Scientist: The target is DprA-like DNA processing chain A from Gordonia phage Orchid: MKKILVTGSRNWTSSTLIYSAITDCIDVSKPLDYLIIEGENPRGADIIARGIAWGLGIPVLGVRAEWEKYGNRAGMIRNLAMIEMKPDIVLAFPLEDSRGTIHCMNAARKAGIQVIDYGPWPHTHGMESLL

The starting nanobody, numbered sequentially along its chain, is: QVQLQESGGGLVQPGGSLRLSCAASGSISSEDLMGWYRQVPGKERELVATIVGEKISNFADSARGRFTISRGNAKNTVYLQMNNLKPEDTAVYYCWSFSVSPGYTFTWGQGTQVTVSS

Colleague: All structures and binding outcomes here are computed rather than measured.

Scientist: I'm thinking about Y104V for the binder. Worth it?

Colleague: Probably not; binding is predicted to fall sharply. The binder's Y104, in CDR3, lies against target R43, I47 and I48 and hydrogen-bonds to the backbone of G44. With valine, the complex cannot be modelled reliably. Valine probably lacks the reach to cover that patch, and it has no hydroxyl.

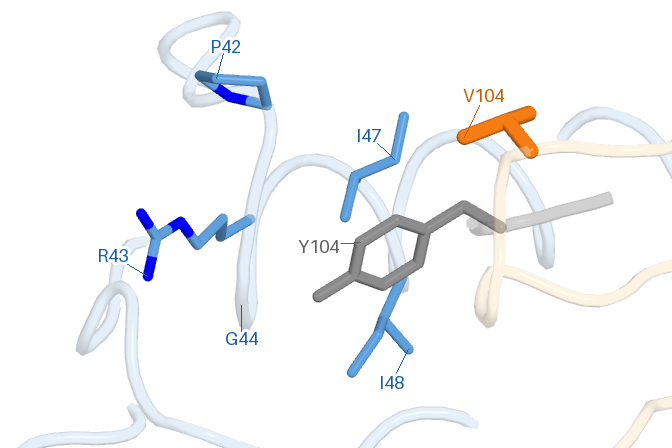
Y104V near target R43, G44, I47 and I48, with the old side chain gray, the new one orange and target residues blue. Throughout, dashed lines are the polar contacts of just the one model drawn; the description keeps to bonds found in a majority of the models.

Scientist: Is S30A+Y104N a stronger or weaker binder than the incumbent, our best design so far?

Colleague: Much weaker, by prediction, with no dependable binding arrangement. The binder's S30 in CDR1 only grazes target T16, so I suspect Y104N, though the swaps aren't separated. Asparagine can hydrogen-bond but offers no ring for the target's isoleucines.

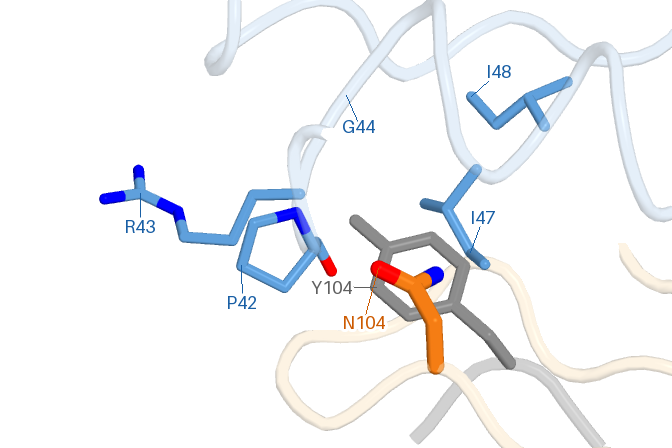
Y104N beside target R43, G44, I47 and I48.

Scientist: Does F59T+F106Y undermine what the incumbent does well?

Colleague: Yes, a large loss is predicted, and the mutant's placement is uncertain. The binder's F59 in CDR2 just brushes target V28 and S29, while its F106 in CDR3 rests against target W54 and G55. An added hydroxyl might fit poorly there, or losing F59 might unsettle the nanobody itself.

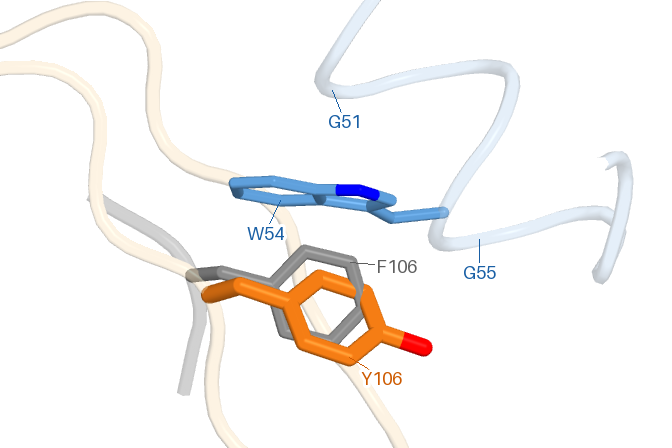
F106Y beside target G51, W54 and G55.

Scientist: Would F98A be worth making?

Colleague: Probably not; predicted binding drops steeply. The binder's F98 in CDR3 covers target I48 and G51. Glycine has no side chain, so a ring can settle close to the helix there. Alanine would leave that space empty, which may be why no convincing complex emerges.

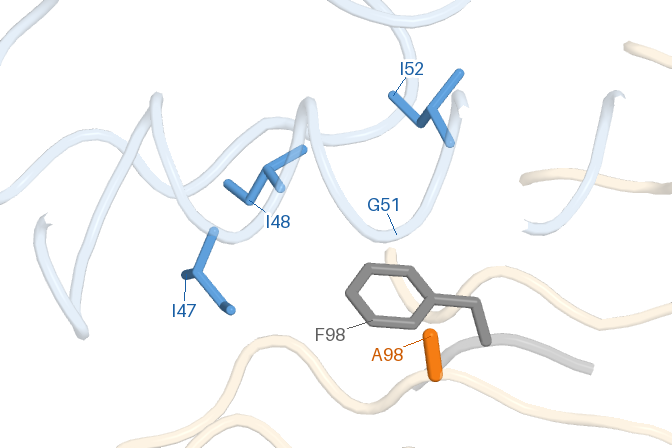
F98A beside target I47, I48, G51 and I52.

Scientist: Which describes L33R+G53R, stronger or weaker?

Colleague: Far weaker in the prediction, without a trustworthy fit. The binder's L33 in CDR1 meets target Y19 and I52, and its G53 in CDR2 skims target T16. Either arginine could be responsible: the first puts charge into a hydrophobic contact, and the second adds bulk where there was none.

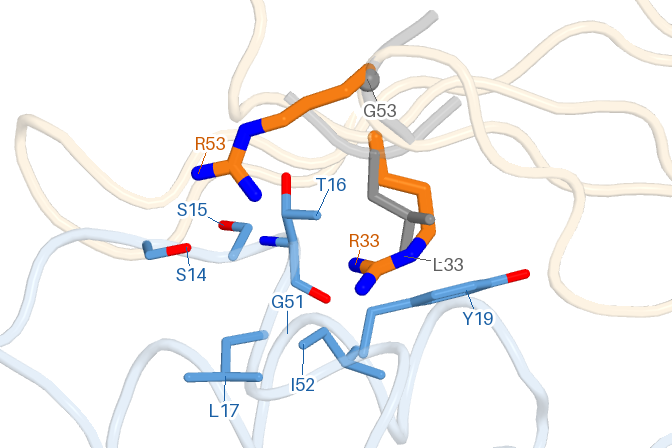
L33R+G53R laid onto the earlier design's pose, near target T16, Y19 and I52.

Scientist: Does N58R undercut the incumbent?

Colleague: No, it is predicted to build on it. The binder's N58 in CDR2 hydrogen-bonds to target Y19 and touches T23 and V28. Arginine lies along all of those, bonds to Y19 through its backbone and to T23 through its side chain, and forms a salt bridge with D24. Its length and positive charge plausibly explain the gain. Meanwhile, binder L47 trades target L56 for V28, and binder T50 loses touch with L56. This mutant becomes the incumbent.

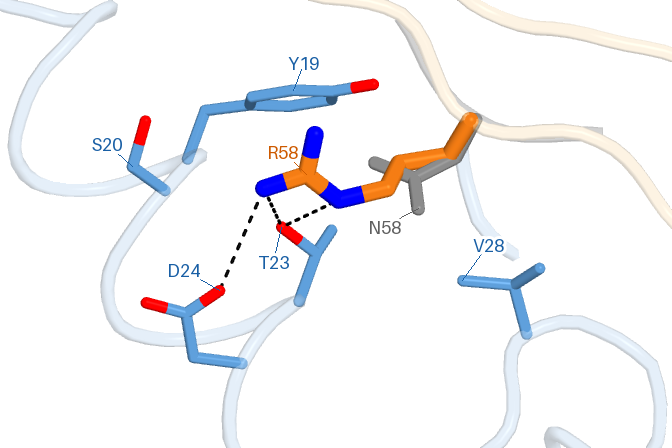
N58R beside target Y19, T23, D24 and V28.

Scientist: Is V100P worth a try?

Colleague: Probably not; binding is expected to fall. Proline at this CDR3 position touches target I48, as valine does. However, binder Y104 loses its contact with I48, and binder D61 loses its side-chain hydrogen bond to target S29. Proline's rigid backbone may shift the loop.

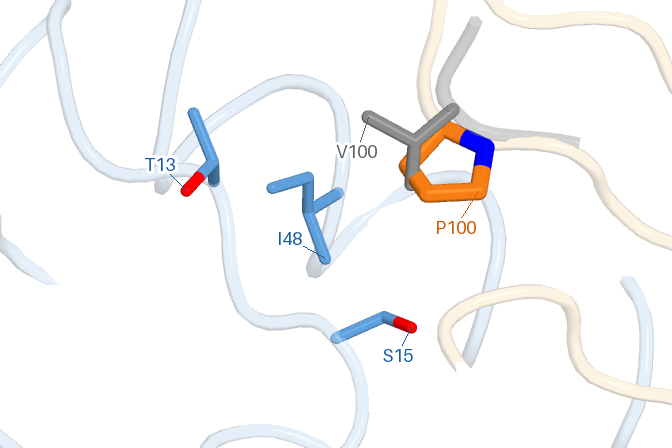
V100P beside target T13, S15 and I48.

Scientist: Does S29F on the binder come out stronger or weaker?

Colleague: Neither; it is predicted to bind about equally. Neither serine nor phenylalanine at this CDR1 position keeps a lasting contact with the target. Binder D61 again loses its side-chain bond to the target's S29, so that bond alone seems to matter little. The incumbent stays.

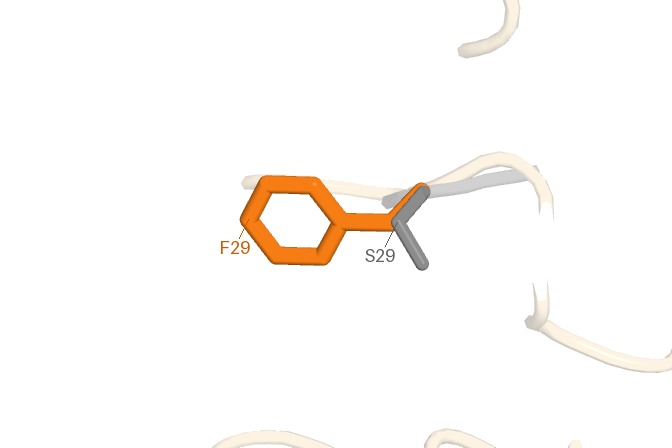
S29F, with no target residue close enough to be drawn.

Scientist: Does L33V+I56N compromise the incumbent?

Colleague: No, a large gain is predicted, making this the new incumbent. Binder V33 keeps leucine's contacts with target Y19 and I52. In CDR2, binder N56 touches Y19 as isoleucine did, adds a backbone hydrogen bond to it, and also bonds to target S20. Binder T50 loses its side-chain bond to Y19, and R58 its backbone bond. The smaller valine may let the surfaces seat better, and asparagine suits a polar neighbour, but neither swap can take the credit alone.

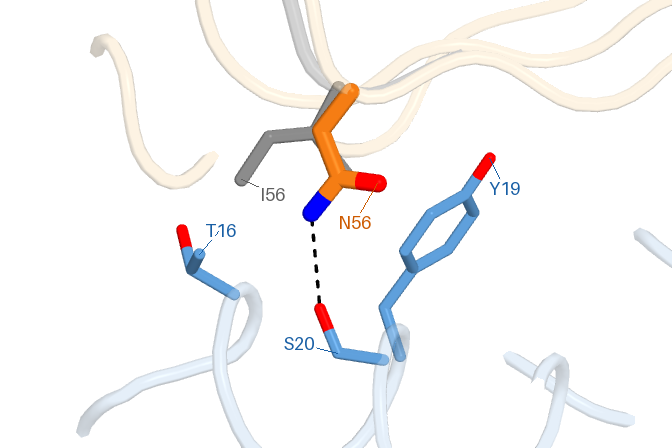
I56N beside target T16, Y19 and S20.

Scientist: What about V33S+R58M? Worthwhile?

Colleague: Probably not; computed binding falls heavily, and the binder's position becomes unclear. Serine removes hydrophobic surface facing target Y19 and I52. Methionine has much of arginine's length but cannot replace its bond to target T23 or its salt bridge with D24. Either loss could matter.

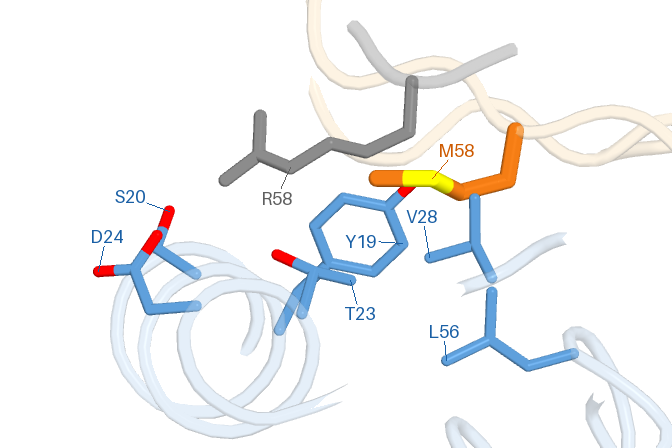
R58M beside target Y19, T23, D24 and V28.

Scientist: Is F106E stronger or weaker than the incumbent?

Colleague: Much weaker, the prediction says, and it yields no credible complex. Glutamate replaces the ring lying against target W54 and G55 with a negative charge. Burying that charge without a partner is probably costly.

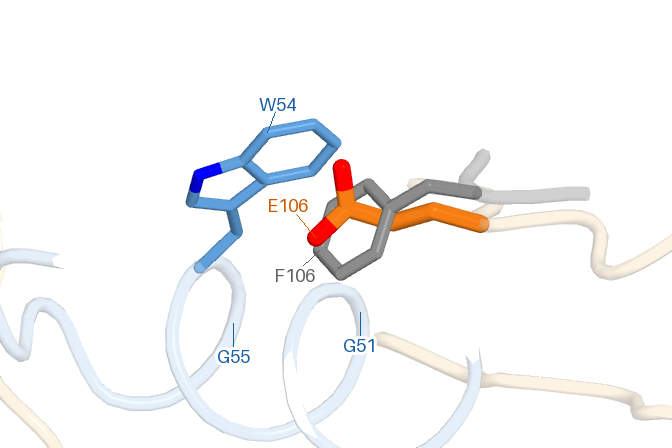
F106E beside target G51, W54 and G55.

Scientist: Does M34V+V100P work against the incumbent?

Colleague: No, it is expected to keep pace, so the incumbent stays. Binder position 34 in CDR1 makes no sustained target contact with either residue. P100 still touches target I48, and binder T50 regains its side-chain bond to target Y19. This time binder Y104 keeps its contact with I48. Proline's earlier cost may depend on context, whether M34V or the swaps adopted since.

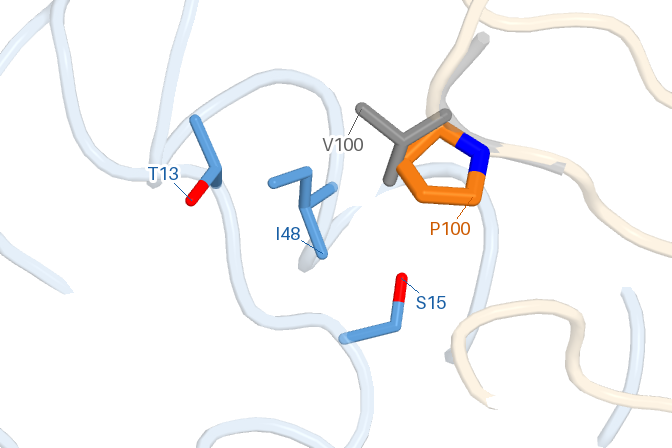
V100P beside target T13, S15 and I48.

Scientist: Would Y104H+F106Y pay off?

Colleague: Probably not; a steep decline is predicted. Binder H104 touches only target I47, giving up R43, I48 and the bond to G44. Binder Y106 keeps target W54 and G55 and adds a bond to G55's backbone. Binder T50 regains its bond to target Y19, while V33 loses target I52. Histidine's shorter reach is a likely cause, though F106Y may contribute.

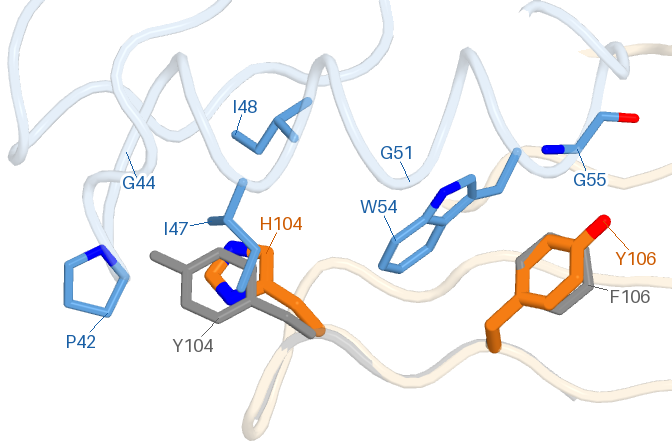
Y104H+F106Y beside target G44, I47, I48, W54 and G55.

Scientist: Where does R58P+F106Y land, stronger or weaker?

Colleague: It is predicted to be far weaker. Binder P58 retains only target V28, losing Y19, T23 and D24. Y106 now lies against target G51 and W54 and bonds to G51's backbone. Binder L47 regains target L56, but V33 loses I52, and binder N56 and D61 lose their backbone bonds to target Y19 and S29. Removing arginine probably costs a lot, although F106Y again clouds the attribution.

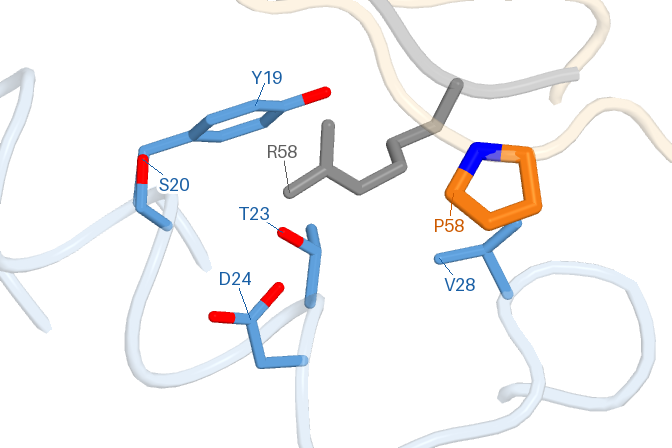
R58P beside target Y19, T23, D24 and V28.

Scientist: Does N56L+S57A erode what the incumbent has?

Colleague: No, predicted binding holds level, and the incumbent stays. Binder L56 keeps the backbone bond to target Y19 but loses the close side-chain contact with it and the bond to S20. Position 57, also in CDR2, only grazes Y19 as either serine or alanine. This suggests that asparagine's bond to S20 is dispensable.

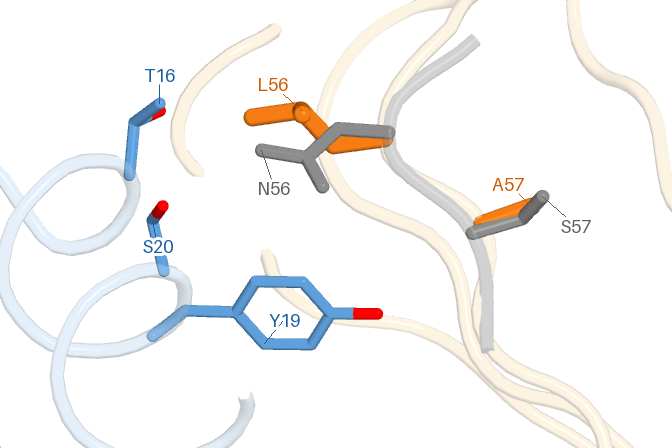
N56L+S57A beside target T16, Y19 and S20.

Scientist: Is Y104R worth making?

Colleague: Probably not; binding is predicted to weaken greatly. Binder R104 touches target I47 but loses R43, I48 and the bond to G44. Length alone apparently cannot replace tyrosine's flat ring and hydroxyl, and a positive charge near target R43 may be unwelcome too.

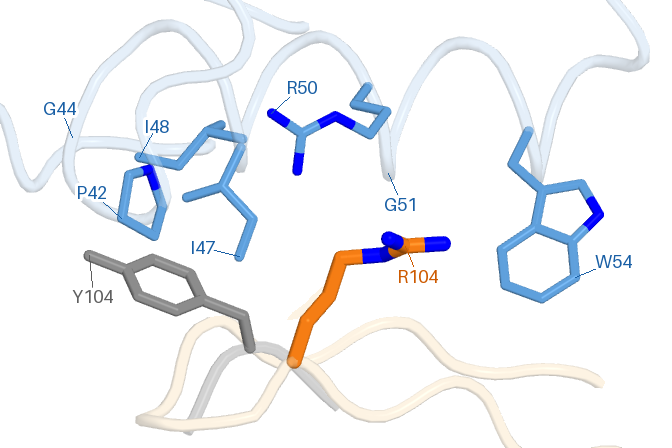
Y104R beside target G44, I47, I48 and R50.

Scientist: Which design comes out best overall?

Colleague: The one carrying L33V+I56N+N58R, with a confidently modelled interface and far better predicted binding than the start: QVQLQESGGGLVQPGGSLRLSCAASGSISSEDVMGWYRQVPGKERELVATIVGEKNSRFADSARGRFTISRGNAKNTVYLQMNNLKPEDTAVYYCWSFSVSPGYTFTWGQGTQVTVSS

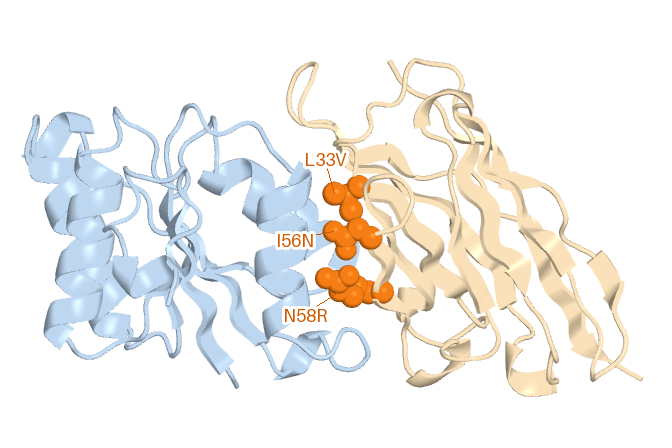
The whole final complex, with the target pale blue, the binder pale orange and side chains that differ from the start as orange spheres.

Scientist: So what does this target want from a binder?

Colleague: The predictions favor aromatic CDR3 residues along the target helix running from I47 to L56. Binder F98 covers I48 and G51, F106 meets W54 and G55, and Y104 spans R43, I47 and I48 while bonding to G44.

On the target's other contacted helix, they favor arginine at binder position 58, which reaches T23 and D24, and a compact hydrophobic residue such as valine at 33, against Y19 and I52. Position 56 seems more forgiving, accepting asparagine or, alongside S57A, leucine.

Several binder contacts persist without being tested by a swap. E31 hydrogen-bonds to target S14, S15 and T16, Y37 bonds to the backbone of G55 and G57, W96 meets G55, and T50 and V52 touch Y19.

The predictions argue against replacing Y104, shrinking F98 or putting a negative charge at 106. Mutants that put serine or arginine at 33, remove R58 or carry F106Y also fare badly, though always with a second swap present. Proline at 100 brings no predicted gain, and neither do the swaps at binder positions 29 and 34, which have no lasting contact with the target.